The target was a universal stress protein from Hyphomicrobiales. Its site comprised a β-strand near the C-terminus, the loop leading into it and the flanking helices.

Target sequence: MAGGKRLLCCVNGSAHAVRAVELACRLGPALGLGLTFLVVNHLRSASGFPPIRALQPEEAKEILDTAVRYARTHGIHDVGAEALEAADVAACVLDYARTRDIEHIVVGTGNPPFIGRLLIGSVSEAIVSGAHCPVTVAR

Starting design, a 72-residue minibinder: MKKGYKVFKAKLPDGSTAVVLINKNGRAVLVTDEDEDVVYVFSYDKEKDKLTAIAIKDGKIVLEEDVKMEEF

The two are predicted to dock like this:
């Protein structure tokens, strides 16, 4: 069967990323979608200094390798992984999703400040607000 | 609301309630904190103002029904 339609699962190495991976693996096959796992390594810059990555390159790779291994262990073979770097993580995710015609986004919650009934985190909230496809937020 | 979405309650076919967001682009967002046998996804048709719940169990779609929404 030809693949072409994809679910994007954003991962960041936290316990919430584990939930997102598990959920993506249940949703993708049921919806007839291949999986793409994405880590966006946040680049922070300071005036007069080189950008600083939130993750070492090997950390980003291990996050993706763990997710891919989980998917394959659960019989999912149409799985890809991408590592990107960006100053604006949410914009990067949204641009990737739009340009690759992603049909569904799964994100975990970050470490949000308490904001009442919904604790989504600022990056996940930006993704939710701007998405051009359905989103599932794993808590 | 100042955020890029509105928050709704959606009554699921099993009698439970889900929190669903409809974002500024007319897309449905589910926020879930449950590790349940059944996982839901939602499809929103903004032209018809219609929310469809799609229930997934054991890797299969087991239900696809229009559901009622109430704004928070």
């Amino acid at each position: 069967m030809a693949g072409g339609k994809r679910l994007l699962c954003c991962v960041n190495g936290s316990a919430h990323a584990v939930r997102a991976v598990e959920l993506a693996c249940r949703l993708g096959p049921a919806l007839g979608l291949g999986l793409t796992f994405l880590v966006v390594n946040h680049l922070r810059s300071a005036s007069g200094f080189p950008p600083i990555r939130a993750l070492q390159p090997e950390e980003a790779k291990e996050i993706l390798d763990t997710a891919v291994r989980y998917a394959r262990t659960h019989g999912i073979h149409d799985v890809g992984a991408e590592a990107l770097e960006a100053a604006d993580v949410a914009a990067c995710v949204l641009d990737y999703a739009r340009t690759r015609d992603i049909e569904h986004i799964v994100v975990g919650t970050g470490n949000p400040p308490f904001i009442g009934r919904l604790l989504i985190g600022s990056v996940s909230e930006a993704i939710v607000s701007g998405a051009h496809c359905p989103v599932t937020v794993a808590r | 609301m100042k955020k890029g979405y509105k928050v709704f309650k959606a009554k699921l076919p099993d009698g439970s309630t889900a929190v669903v967001l409809i974002n500024k682009n007319g897309r449905a967002v589910l926020v879930t904190d449950e590790d349940e046998d059944v996982v839901y996804v939602f499809s929103y048709d903004k032209e018809k103002d219609k929310l469809t719940a799609i229930a997934i169990k054991d890797g299969k779609i087991v239900l696809e029904e229009d559901v009622k929404m109430e704004e928070f």

All structures and binding effects described here were computed, and none was measured.

The binder's third strand paired with the target strand through backbone hydrogen bonds to V135, V137 and R139. On one side, binder Y5, N23 and N25 met target residues from E125 to H132. On the other, binder V39, V41 and I56 covered a hydrophobic patch including target L23, L27, A30 and L31. Each round made one edit to the reference, the best design up to that point.

The first round, V29A in strand 3, left the modelled likelihood of binding about the same. Alanine still lay against target V128 and V135, while minor contacts shifted elsewhere. The extra bulk of valine therefore seemed dispensable, but the starting design remained the reference.

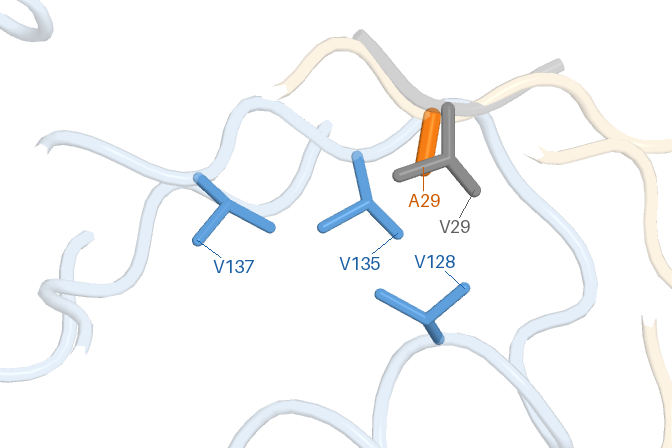
V29A beside target V128, V135 and V137, with the old side chain gray, the new one orange and target residues blue. Each close-up shows one of several predicted models, with close polar atoms joined by dashes; the text counts only contacts that most of the models share.

R27Y, earlier in the same strand, made the design more likely to bind, by the model, and was carried forward. Tyrosine kept arginine's packing against target H132 and C133 but lost its hydrogen bond to the H132 backbone. The contacts did not explain the gain, though shedding a flexible, positively charged side chain may have helped.

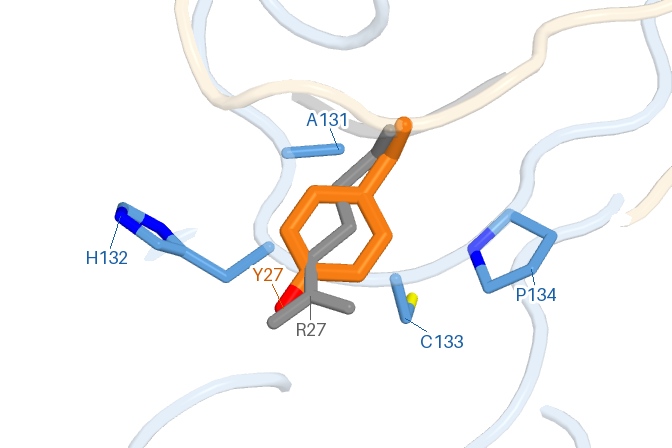
R27Y with target A131, H132, C133 and P134.

Against this new reference, L30W made no appreciable difference to predicted binding. Like leucine, tryptophan joined strand 3 to target V135 and V137 through its backbone, and the large ring found no steady contact. Binder Y27 reached target P134, while binder V39 lost target L27.

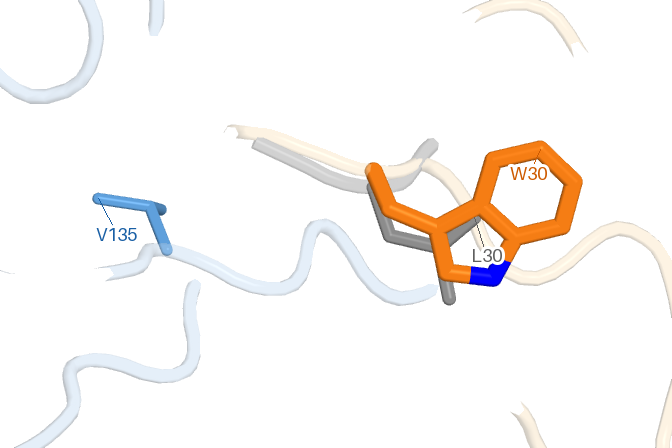
L30W next to target V135.

With the loop edit D33M, the model judged binding less likely. In the reference, aspartate formed a salt bridge with target R139, which the uncharged methionine only grazed. The backbone bond from binder T32 to that arginine also disappeared, along with some packing elsewhere, suggesting that the charge pair helped secure this end of the paired strands.

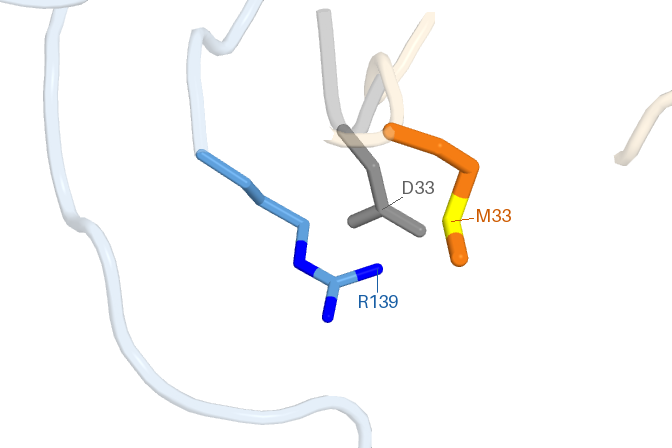
D33M and target R139.

Lengthening a loop amide by N25Q left the computed prospects of binding level. Asparagine had hydrogen-bonded to the backbone of target G130 and A131; glutamine bonded to S129 and A131 and still rested on H132. Exchanging one backbone partner for another appeared to be an even trade.

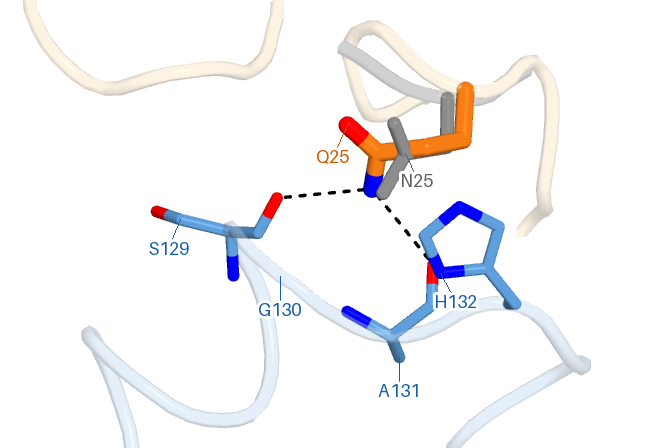
N25Q alongside target S129 to H132.

N23R, in strand 2, made binding far less likely in the model. Asparagine had hydrogen-bonded to the backbone of target V128 and A131 and lain against S129, whereas the arginine variant could not be placed reliably on the target. A long, charged side chain probably could not fit where the short amide had met the main chain.

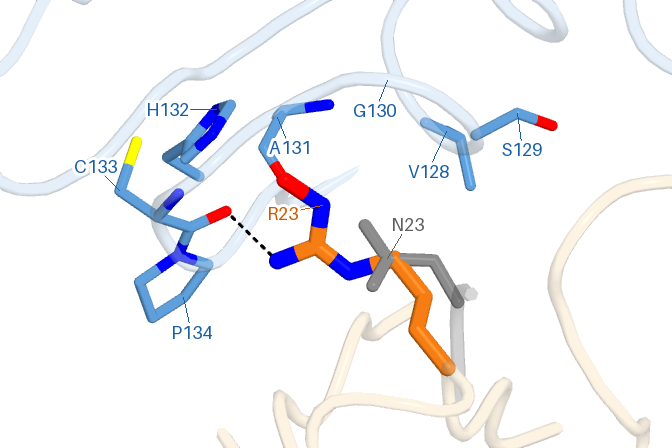
N23R with the target segment from V128 to P134.

The next round introduced E34S, and predicted binding was essentially unchanged. The loop glutamate had no persistent partner, while serine touched target L23 and used its backbone to hydrogen-bond to target R26. These additions brought no evident advantage, and the edit was not kept.

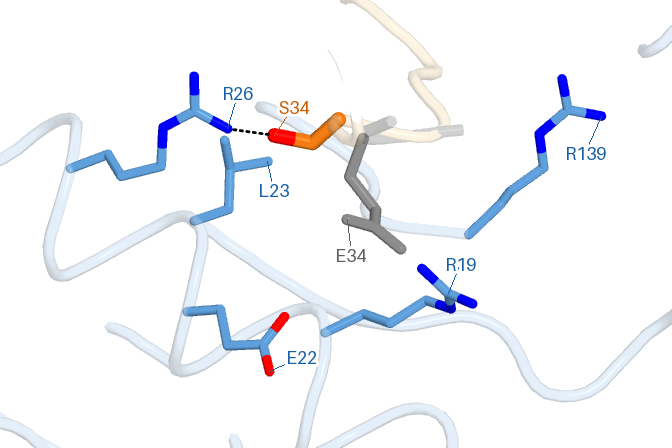
E34S among target R19, E22, L23, R26 and R139.

K24R gave a design about as likely to bind as the reference, by the model. The loop lysine only brushed target S129 and G130, and arginine only brushed S129. Little change was consistent with a swap that preserved charge at the rim of the interface.

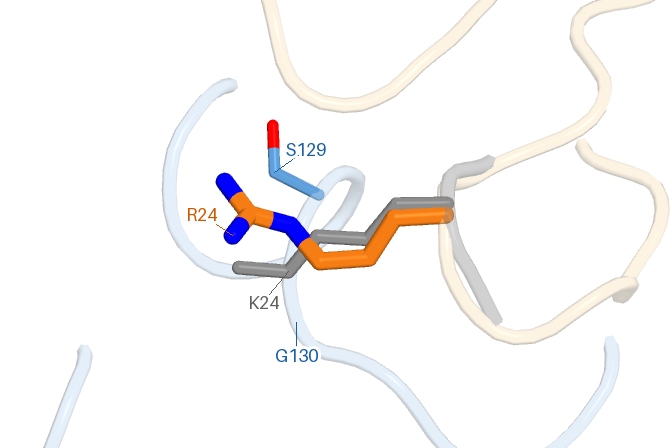
K24R near target S129 and G130.

In strand 6, I61W lowered the modelled likelihood of binding. Isoleucine had scarcely reached target A30 and L31, whereas tryptophan hydrogen-bonded to the backbone of the first and packed against the second. However, binder V41 lost target L27 and binder I56 lost target L31, so the bulky ring may have gained its contacts by displacing more useful ones.

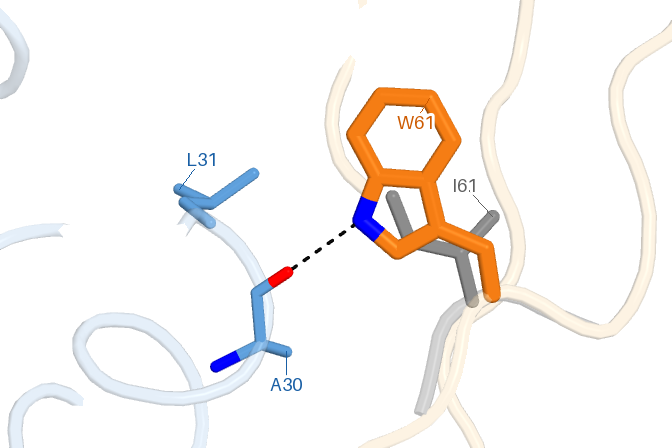
I61W beside target A30 and L31.

L30V returned to strand 3 and yielded a design predicted to be more likely to bind, which became the reference with R27Y retained. Valine preserved the backbone bonds to target V135 and V137 and added packing against T136, a contact neither leucine nor tryptophan had made. That fit, together with the preference of β-branched residues for strands, plausibly outweighed the contact lost between binder V39 and target R26.

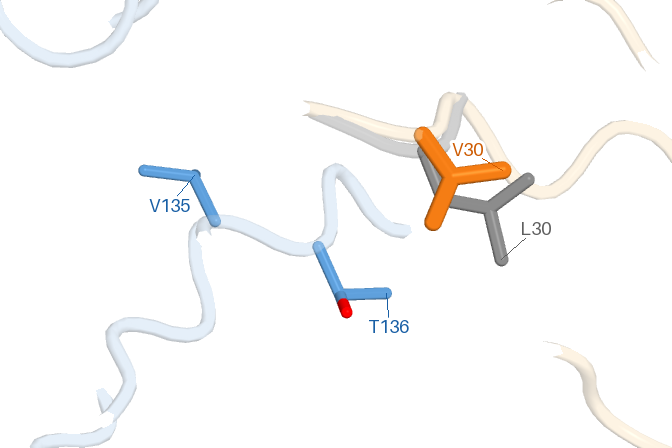
L30V with target V135 and T136.

After I56A in strand 5, the model rated binding less likely. Isoleucine had covered target A30 and L31, but alanine made only glancing contact with L27 and A30. A new backbone bond between binder G59 and target A30 apparently could not compensate for the lost hydrophobic packing.

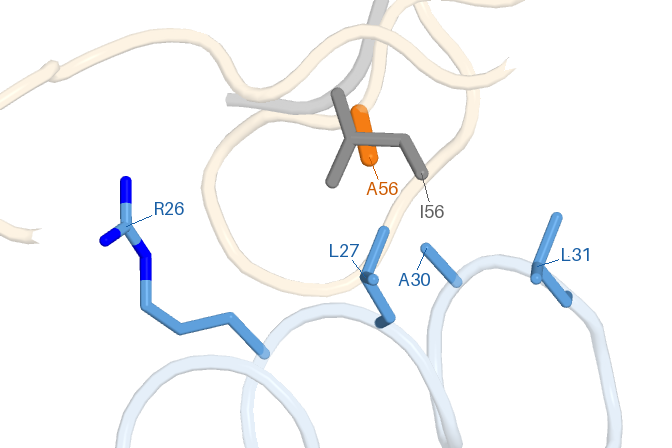
I56A facing target R26, L27, A30 and L31.

The strand 2 edit L21M had no clear effect on predicted binding. Leucine had only skimmed target V128, and methionine held no consistent contact, so this position seemed to contribute little directly.

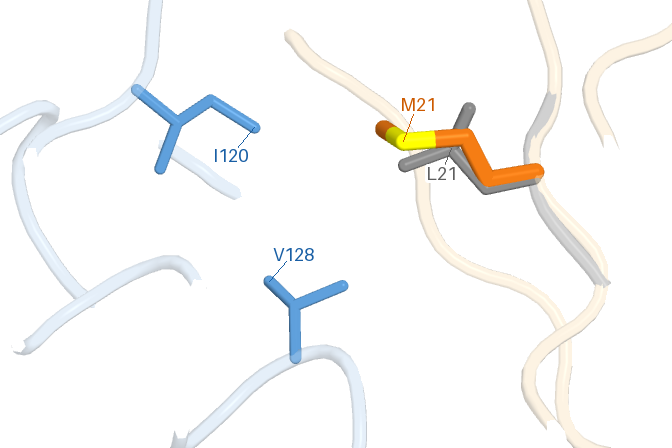
L21M near target I120 and V128.

E34V made binding neither more nor less likely, by the model. Unlike the unengaged glutamate, valine packed against target R19 and L23 and formed hydrogen bonds through its backbone to R26 and R139, although binder V39 lost target L27. As with serine, a richer set of contacts from this loop did not amount to a better design.

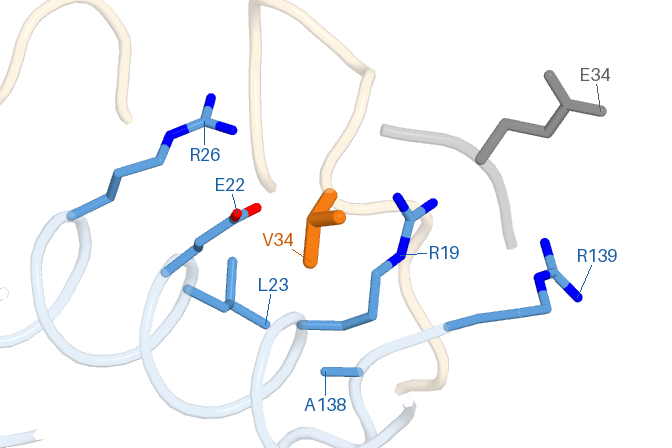
E34V, with the old binder overlaid on the new pose, among target R19, L23, R26 and R139.

Adding a methyl group through G4A reduced the computed likelihood of binding. Both loop residues made only marginal contact with target S129, but the neighbouring binder Y5 lost its packing on target V128. Glycine may have allowed a backbone shape or close approach that seated the tyrosine.

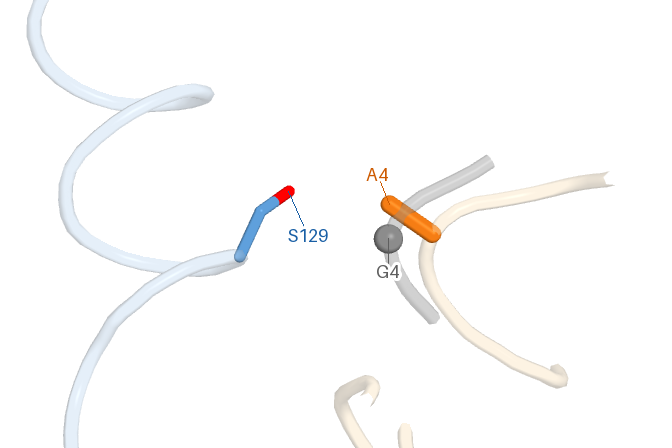
G4A next to target S129.

For Y27Q in strand 3, the model found binding about as likely as before. Glutamine lay against target H132 and C133 just as tyrosine had. Tyrosine stayed in the reference, but the result suggested that the earlier gain here owed more to removing arginine than to adding an aromatic ring.

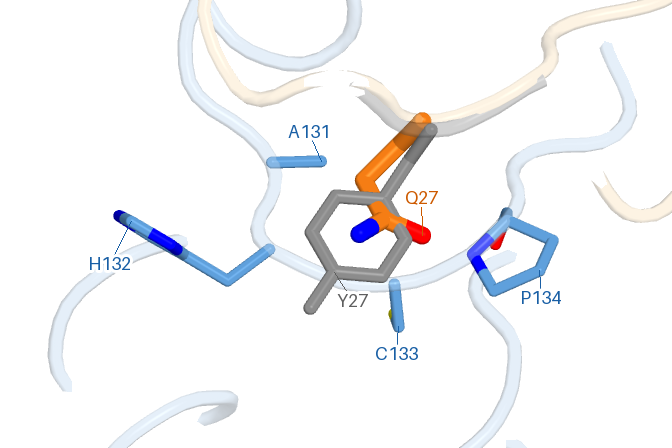
Y27Q alongside target A131 to P134.

V29S placed a polar group in the same strand with little change in predicted binding. Serine kept the contacts with target V128 and V135 and added a hydrogen bond to the V135 backbone, while binder A28 lost its own bond to that residue. Taken with the alanine variant, this indicated a position tolerant of several small side chains.

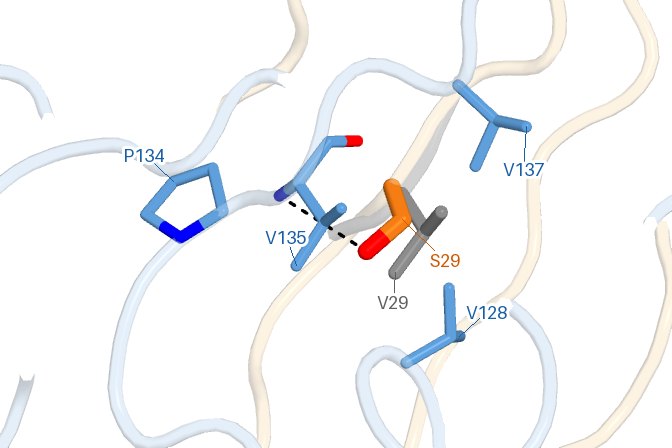
V29S among target V128, P134, V135 and V137.

F42H, in strand 4, left the design far less likely to bind, by the model. Phenylalanine had hardly touched target P134, yet the variant had no dependable bound arrangement. Interface contacts did not account for so large a loss; the more polar histidine may have disturbed the binder's own packing.

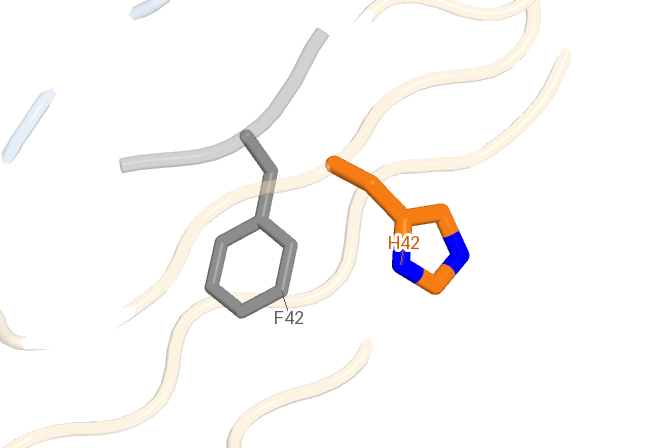
F42H, with the variant overlaid on the earlier design's pose and no target residue close enough to be drawn.

The best design overall carried R27Y and L30V. By the model, it was far more likely to bind than the starting design, and its interface was predicted with confidence.

Final sequence: MKKGYKVFKAKLPDGSTAVVLINKNGYAVVVTDEDEDVVYVFSYDKEKDKLTAIAIKDGKIVLEEDVKMEEF

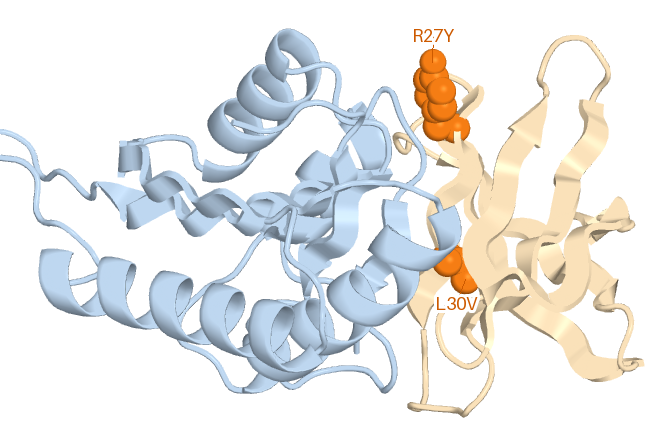
The final complex, with the target pale blue, the binder pale orange and the side chains that differ from the start as orange spheres.

Taken together, the predictions favored a binder whose residues 28 to 32 paired by backbone with target V135 to R139. Compact, β-branched valine suited position 30, against target T136. Position 27 was well served by uncharged tyrosine or glutamine, and position 29 accepted valine, alanine or serine. At one end of the pairing, the model preferred a short amide at binder position 23 and accepted either amide at 25, both bonding to the target backbone. At the other, it preferred an acidic residue at 33 opposite target R139. The flanks were carried by hydrophobic binder V39, V41 and I56 on the target helix spanning L23 to L31, and by binder Y5, preceded by glycine, on target E125 and V128.

The binder changes to avoid, on these predictions, were above all arginine at 23 and histidine in place of F42, followed by loss of the charge at 33, loss of bulk at 56, a large ring at 61 and alanine at 4. Extra contacts at the rim offered no predicted benefit in themselves, and preserving the existing hydrophobic packing appeared to matter more.